Edits to a minibinder against a Ferrimonas YbjN domain-containing protein

The target was a YbjN domain-containing protein from Ferrimonas.

Target sequence: MKRWHWLLPCTLACGAVAQADTLIDASEPDTLVTLLQTHGEAVMDRDAVGDPLIIGQFQGAYYTISFYGCIRGHSCQDLMFNAAWENNGIELATINQWNSNNRYGKAFFDDVGDPTIEMAVNLNWGVSRDNFMDTVEWWFASMQKFSQEIGY

Starting binder: ETIEEKLEKVQVFYKILKAILPDDDEDFLEFEKEADDAIENIDDDDEMLDFIHEKAIALILKKRR

Backbone model:
């Protein structure tokens, strides 16, 4: 019986893992757009300084992803997810309570006083595709929870 | 950017607008009218698609606030 086990072609090594995927990083924004499109519309654009900018939506709320650590608009290293809503009387105590109760998504009022949630994501040296998708799901969950807590 | 790529981008922006705005939103209805007018009246496809793109992103960013 034991001599047949090594006649089997690499069952454990045959990539039952199937880990042929390239690491995900911020240098390929079109790849990130494709991955985000599994959850809702997303498109790549450029910001005012020529860096990549992703604009997307999830369940009727839009978000952006800014790119950082870029060299002339390319070879970027890090992401910043951002979403904001019009302020309809949200108090600072609500923002503070969010930050005290949640590990994902930094909340604050932006420069025009709108409640905002951001999540910085370091992609330097790459992450697995599953790791990136898990990060995206944390972002969407945090974005939705925050919107509910501020009355949207 | 090719014309086809620009068209695809504009279509995605339109889908985003439909997802985030009510069907009867006045700004969305005006955007739809402006896009239809651009399609009919702007002869250069690059210019027409750039116009619609600029209107779509301006509307998205306006509604965020």
């Amino acid at each position: 019986m034991k001599r047949w086990h090594w006649l089997l072609p690499c069952t454990l090594a045959c990539g039952a893992v199937a880990q042929a995927d390239t690491l995900i990083d911020a240098s390929e924004p079109d790849t990130l757009v494709t991955l985000l499109q599994t959850h809702g519309e997303a498109v790549m654009d450029r910001d005012a300084v020529g860096d990549p900018l992703i604009i997307g939506q999830f369940q009727g709320a839009y978000y952006t992803i800014s790119f950082y650590g870029c060299i002339r608009g390319h070879s970027c290293q890090d992401l910043m997810f951002n979403a904001a809503w019009e302020n309809n009387g949200i108090e600072l105590a609500t923002i503070n309570q969010w930050n005290s109760n949640n590990r994902y998504g930094k909340a604050f009022f932006d420069d025009v006083g709108d409640p905002t949630i951001e999540m910085a994501v370091n992609l330097n040296w790459g992450v697995s595709r599953d790791n990136f998708m898990d990060t995206v799901e944390w972002w969407f969950a945090s974005m939705q929870k925050f919107s509910q807590e501020i009355g949207y | 950017e090719t014309i086809e790529e620009k068209l695809e981008k504009v279509q995605v922006f339109y889908k985003i607008l439909k997802a985030i705005l009510p069907d009867d939103d006045e700004d969305f209805l005006e955007f739809e009218k402006e896009a239809d007018d651009a399609i009919e009246n702007i002869d250069d496809d690059d210019e027409m698609l750039d116009f619609i793109h600029e209107k779509a992103i301006a509307l998205i960013l306006k509604k965020r606030r």

All structures and binding outcomes here were predicted, and none was tested experimentally.

The first mutant, Arg64→Gln in the binder's third helix, left predicted binding essentially unchanged. Glutamine still lay against target Tyr62 and Ala84 but lost arginine's hydrogen bond to Asn82, so that bond and the charge seemed dispensable. The starting design remained the baseline.

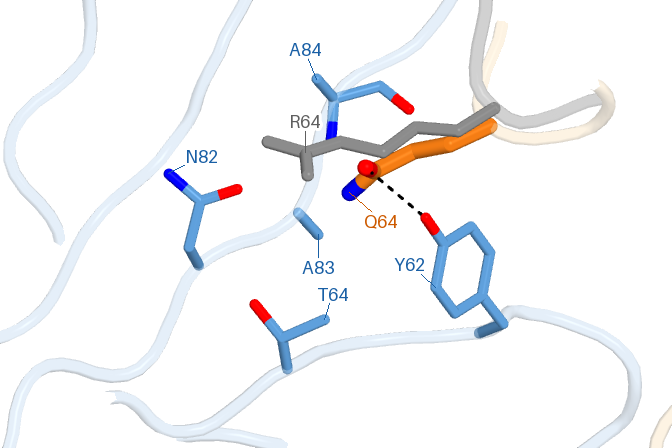
Arg64→Gln near target Tyr62, Asn82 and Ala84, with the old side chain gray, the new one orange and target residues blue. The close-ups each come from a single predicted structure, whose polar contacts are dashed; the discussion ignores those that don't recur across predictions.

Ile16→Thr, in the first helix, was predicted to diminish binding sharply. Isoleucine had rested on target Glu41, Ile55 and Gln57, whereas the mutant could not be placed reliably. Threonine, smaller and more polar, probably covered this patch poorly.

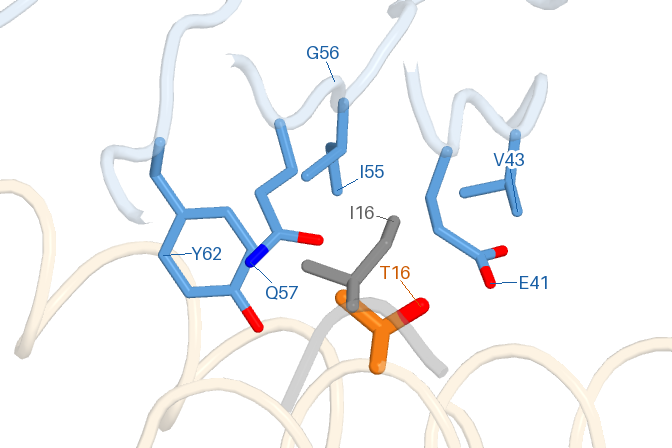
Ile16→Thr near target Glu41, Ile55 and Gln57.

With Ile20→Tyr, predicted affinity decreased steeply. Isoleucine, a turn beyond position 16, had sat against target Gly60, Ala61 and Tyr62. No convincing complex emerged with tyrosine, whose ring may have been too large so close to the target's backbone.

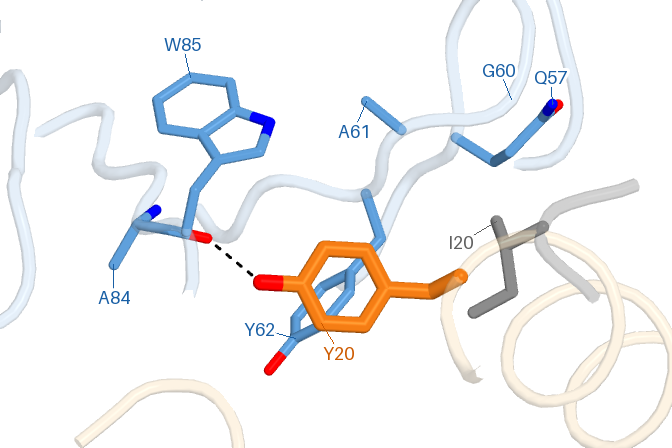
Ile20→Tyr near target Gly60, Ala61 and Tyr62.

Lys15→Ile + Ala19→Val + Ile60→Val was expected to reduce affinity. The original residues had touched target Glu41, Gln57 and Tyr62, respectively. The mutant's placement was uncertain, and no single edit could be blamed.

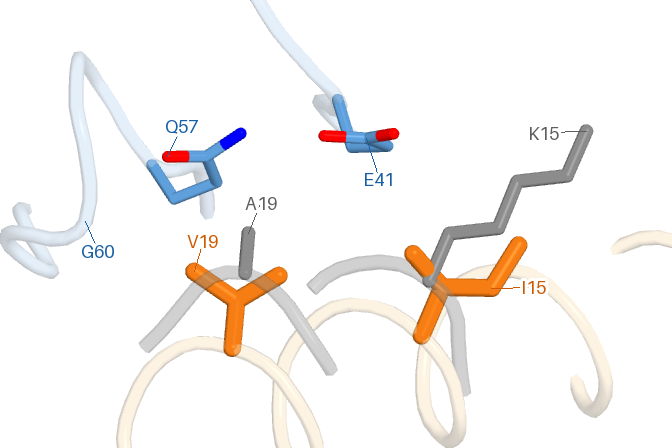
Ala19→Val and Lys15→Ile near target Glu41, Gln57 and Gly60.

For Arg64→Met, predicted binding was greatly reduced, and no dependable binding geometry replaced the contacts with target Tyr62, Asn82 and Ala84. Since glutamine had been tolerated, the site may have favored a polar tip, which methionine lacks.

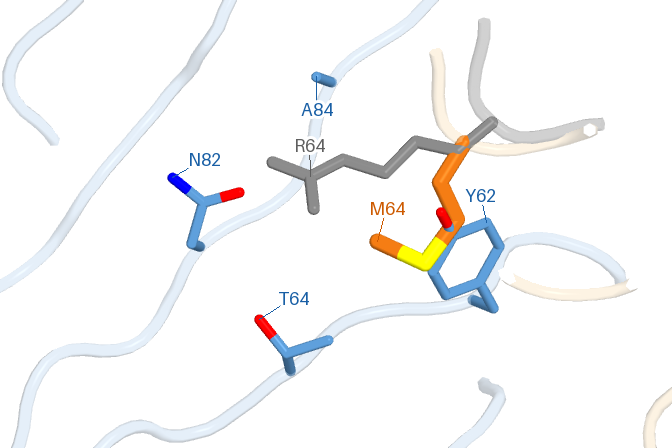
Arg64→Met, laid onto the earlier pose, near target Tyr62, Asn82 and Ala84.

Val12→Lys made little difference to predicted affinity. Lysine kept valine's contacts with target Glu41 and Val43, presumably through its hydrocarbon stem, but formed no salt bridge. Binder Lys15 meanwhile lost touch with Glu41.

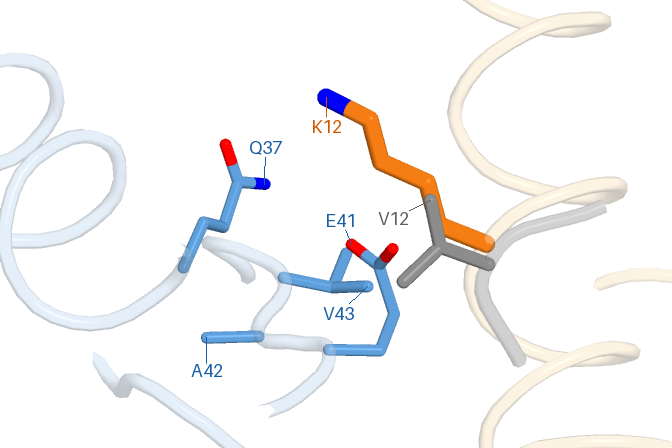
Val12→Lys near target Glu41 and Val43.

Leu61→Phe, in the third helix, was predicted to boost binding. Leucine had only grazed target Tyr62, while the ring reached Leu53, Ile55, Tyr62 and Thr64, probably filling spare room over this largely hydrophobic surface. Binder Ile60 also gained contact with target Ile55 and a backbone hydrogen bond to Tyr62. This mutant became the baseline.

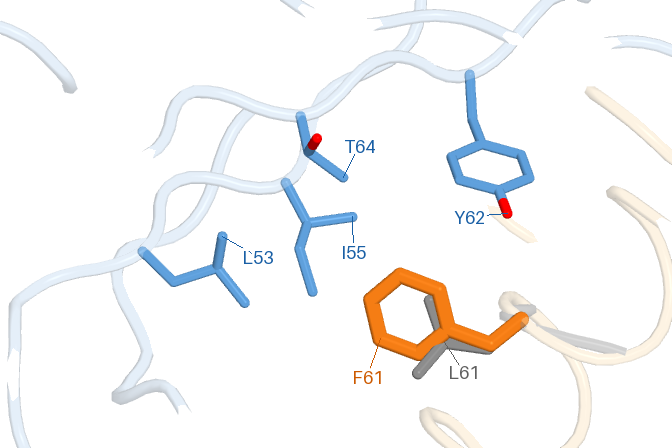
Leu61→Phe near target Leu53, Ile55, Tyr62 and Thr64, with the old binder laid onto the new pose.

After Ile57→Lys + Arg64→Gln, predicted binding stayed about level. Lysine kept isoleucine's contact with target Ile55, adding a salt bridge to Asp45 and a hydrogen bond to the Arg46 backbone. Glutamine settled on target Tyr62, where arginine had been only loosely engaged nearby. However, binder Lys9 lost its own bridge to Asp45 and Ile60 its hydrogen bond, perhaps cancelling the gains.

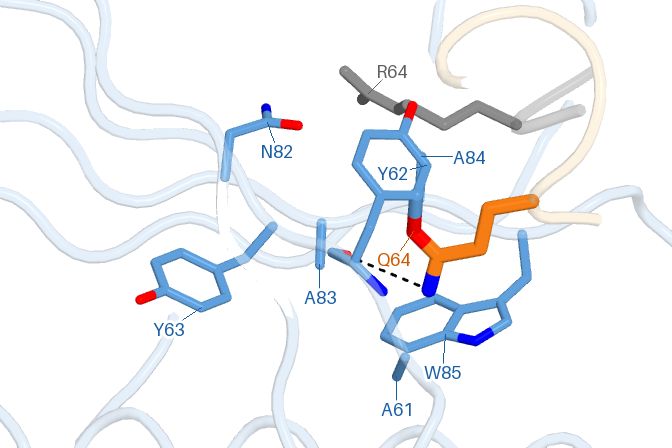
Arg64→Gln near target Tyr62, Ala84 and Trp85.

Predicted affinity decreased with Ile20→Val + Ile57→Lys + Arg64→Gln. Valine traded target Ala61 for Gln57, Lys57 bridged to Asp45 but left Ile55, and Gln64 made only glancing contact. The Lys9 and Ile60 bonds were lost again, as was binder Val12's contact with target Glu41. Only Val20 distinguished this mutant from the previous one, so it seemed unfavorable in this combination.

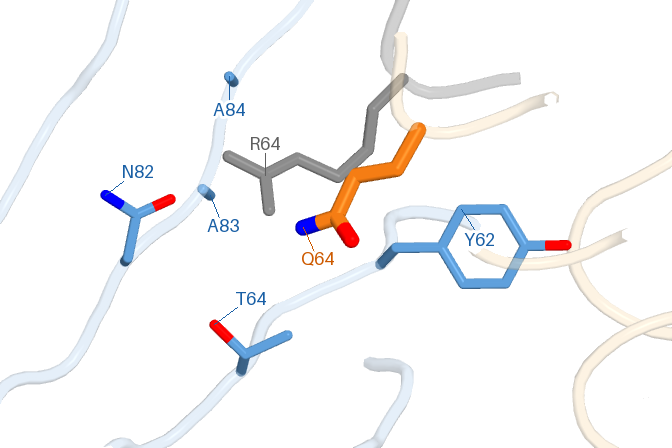
Arg64→Gln near target Thr64, Asn82 and Ala84.

Val12→Ile + Ile20→Val + Ile60→Val was expected to enhance affinity. Ile12 kept target Val43 but left Glu41, Val20 retained Gly60, Ala61 and Tyr62, and Val60 kept only its packing against Tyr62. Binder Ile16 shifted from target Ile55 to Tyr62, which Phe61 released. These contacts did not readily explain the gain, but all three edits entered the baseline.

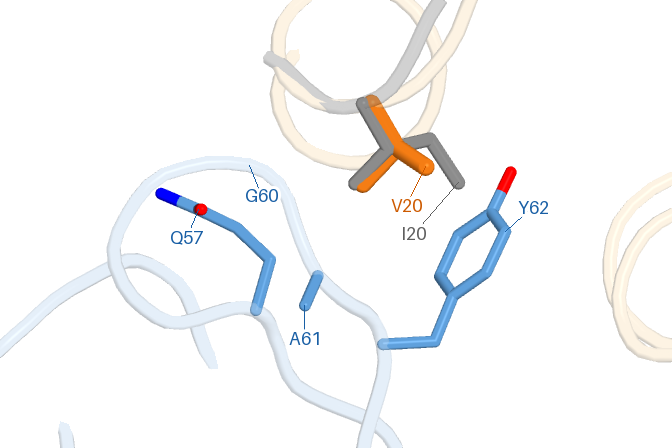
Ile20→Val near target Gly60, Ala61 and Tyr62.

Val60→Met + Arg65→Tyr was predicted to diminish binding severely. Methionine added target Ile55 to valine's Tyr62 contact, but binder Ile57 and Phe61 both came off Ile55, and Arg64 lost its bond to target Asn82. At the binder's C-terminus, tyrosine gave up a salt bridge to target Asp111 and merely skimmed the surface around Trp85. Crowding, the lost charge or both could have been responsible.

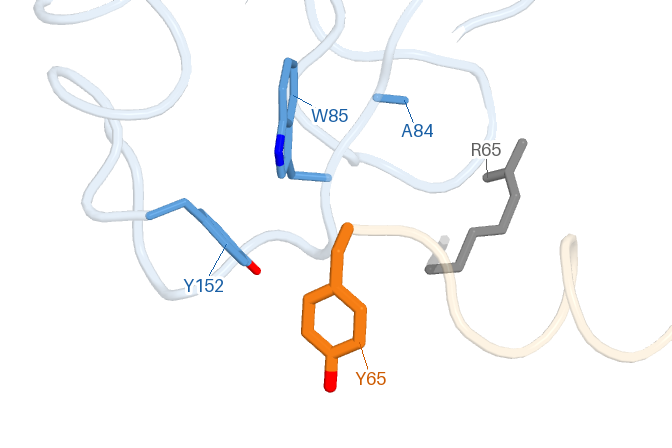
Arg65→Tyr near target Ala84, Trp85 and Tyr152, with the old binder laid onto the new pose.

Predicted binding was also far poorer for Phe13→Tyr + Val20→Met + Leu21→Pro, which gave no trustworthy complex. Phe13 had covered target Val43 and Ile55, Val20 had met Gly60 through Tyr62, and Leu21, in the following loop, had brushed Tyr62. A buried hydroxyl, extra length at 20 or proline's backbone constraint might each have hurt.

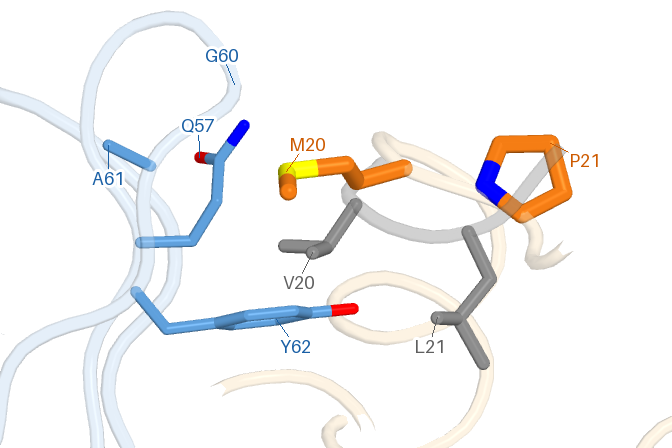
Val20→Met and Leu21→Pro near target Gly60, Ala61 and Tyr62.

Ile16→Asn was expected to reduce affinity drastically. Isoleucine had spanned target Glu41, Gly56, Gln57 and Tyr62, and with asparagine the binder's position became uncertain. As with threonine, a small polar group seemed a poor substitute for this hydrocarbon.

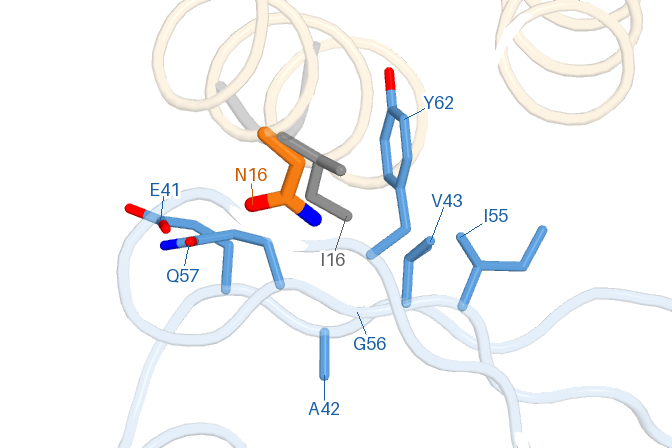
Ile16→Asn, laid onto the earlier pose, near target Glu41, Gly56, Gln57 and Tyr62.

With His53→Tyr + Arg64→Trp, predicted affinity decreased. Tyrosine preserved the third helix's hydrogen bond to target Asp45. Tryptophan lay along target Tyr62, Tyr63 and Thr64 but lost arginine's hydrogen bonds to Thr64 and Asn82, while binder Ile12 left target Val43. This fitted a polar preference at 64, though the edits were not separated.

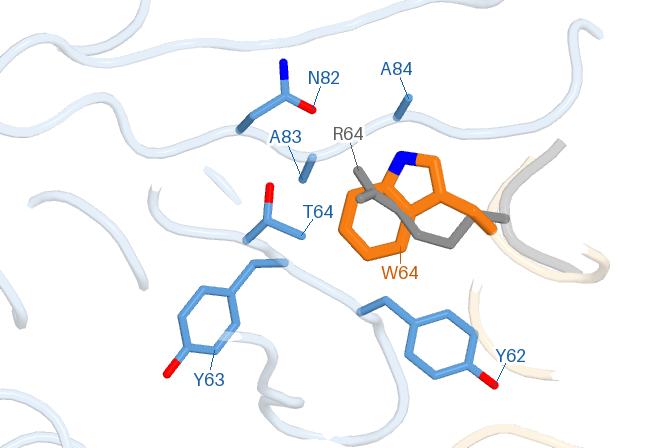
Arg64→Trp near target Tyr62, Tyr63, Thr64 and Asn82, with the old binder laid onto the new pose.

The reversion Val20→Ile was predicted to diminish binding. Isoleucine kept target Gly60 and Tyr62 but lost Ala61, binder Ile16 moved from Tyr62 back to Ile55, and Phe61 regained Tyr62. Valine was thus preferred here, unlike alongside Lys57 and Gln64 earlier, suggesting that the best size depended on neighboring residues.

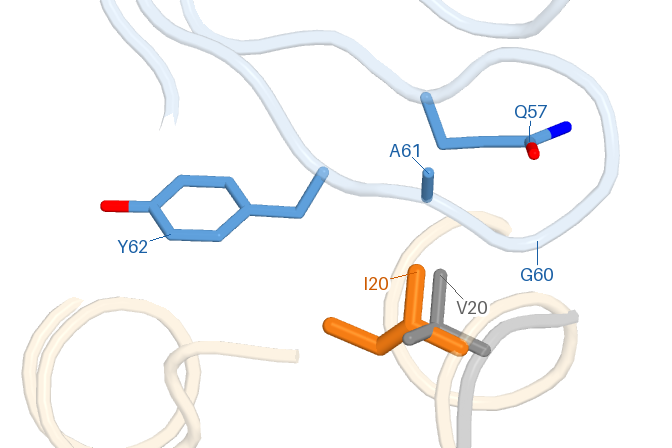
Val20→Ile near target Gly60, Ala61 and Tyr62, with the old binder laid onto the new pose.

Ile16→Val + Leu21→Val brought a large decrease in predicted affinity and no reliable placement. Leu21 had scarcely met target Tyr62, whereas Ile16 had reached from Glu41 to Tyr62. Shortening Ile16 was the likelier cause, although the loop edit could have contributed.

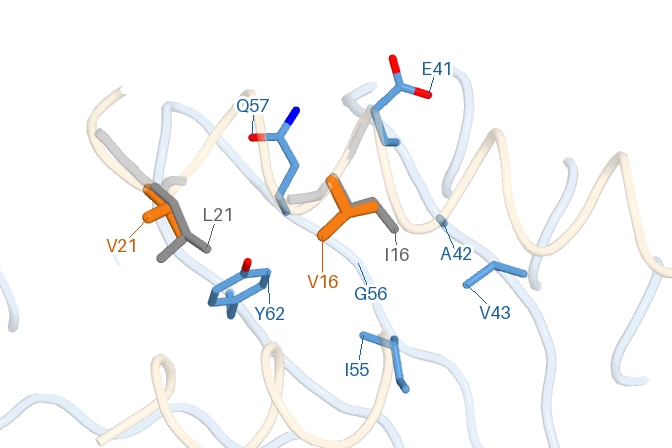
Ile16→Val and Leu21→Val near target Glu41, Gly56, Gln57 and Tyr62.

For Phe13→Leu + Arg64→Gln, predicted binding was improved. Leucine kept target Val43 and Ile55, and binder Ile16 replaced Ile57 on Ile55. Glutamine exchanged arginine's bonds to target Thr64 and Asn82 for hydrogen bonds to the Tyr62 and Ala84 backbones, lay against Tyr62 and Trp85, and paired its own backbone with that of Glu86. Arg64→Gln alone had been neutral earlier, so these bonds may have depended on the surrounding edits. The pair joined the baseline.

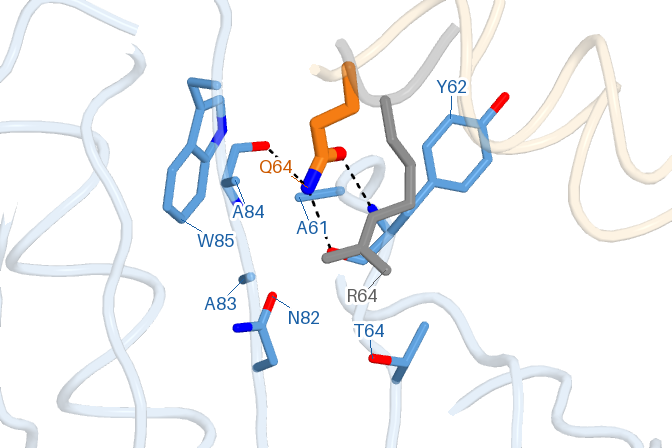
Arg64→Gln near target Tyr62, Ala84 and Trp85.

Ile57→Lys on its own was expected to reduce affinity. Isoleucine had lightly touched target Asp45 and Ile55, and lysine again bonded to Asp45 and the Arg46 backbone. Binder Gln64, however, lost its hydrogen bond to the target's Tyr62 backbone. The salt bridge may not have repaid the cost of desolvating the charges and disturbing other bonds.

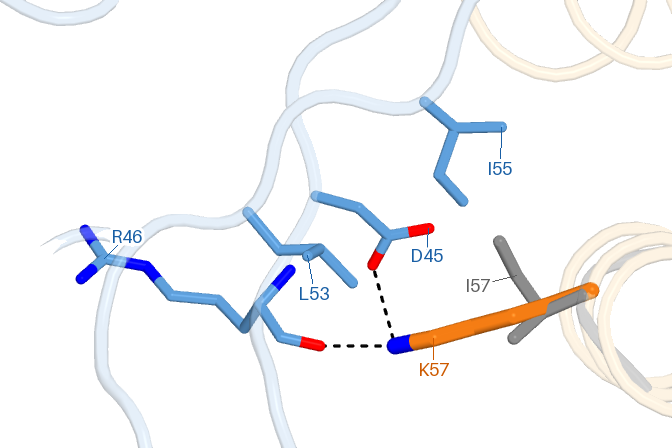
Ile57→Lys near target Asp45, Arg46 and Ile55, with the old binder laid onto the new pose.

Leu21→Arg left predicted binding about the same. Arginine turned a marginal contact with target Tyr62 into a hydrogen bond, and binder Val60 gained target Ile55. A bond from this peripheral loop was probably worth little, and the edit was not kept.

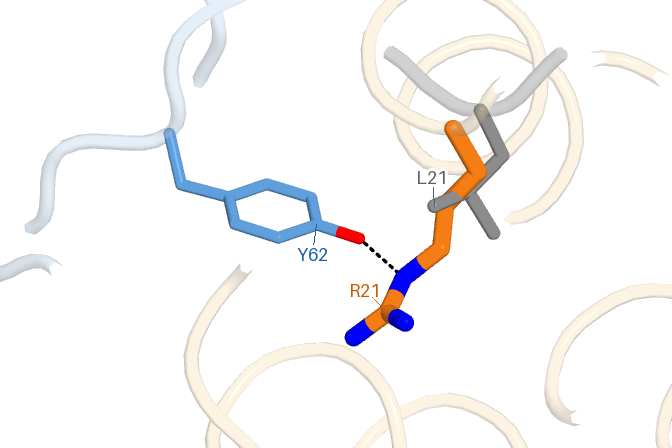
Leu21→Arg near target Tyr62.

The best design carried Val12→Ile + Phe13→Leu + Ile20→Val + Ile60→Val + Leu61→Phe + Arg64→Gln. Its interface was modelled confidently, and its predicted binding was far better than that of the starting design.

Final binder: ETIEEKLEKVQILYKILKAVLPDDDEDFLEFEKEADDAIENIDDDDEMLDFIHEKAIALVFKKQR

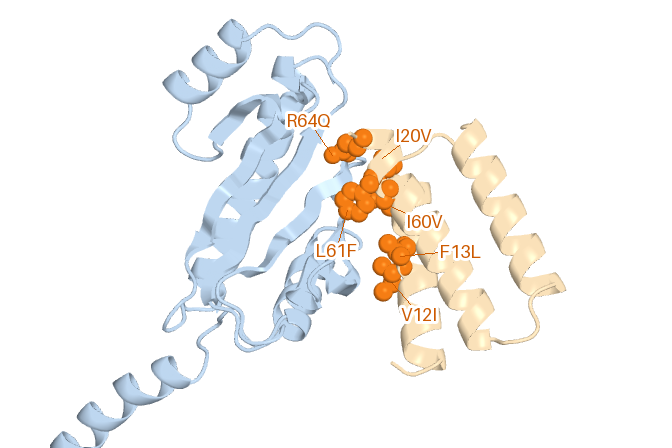
The final complex, with the target pale blue, the binder pale orange and side chains that differ from the start as orange spheres.

The predictions favored hydrophobic coverage of the target's strands around Val43, Ile55 and Tyr62. Binder position 16 wanted isoleucine, flanked by aliphatic residues at 12 and 13, although 12 also tolerated lysine. Position 20 suited a compact branched residue against target Gly60 through Tyr62, with valine preferred once Ile12 and Val60 were present. The third helix did best with valine at 60, phenylalanine at 61 and a polar residue at 64, where glutamine could bond to the target's backbone. The best design also retained His53 against target Asp45 and Arg65 against target Asp110, though neither was tested alone.

The predictions argued against smaller or polar residues at 16, bulky ones at 20 and hydrophobic ones at 64. Lysine at 57 never improved predicted binding, despite forming a salt bridge with target Asp45 every time.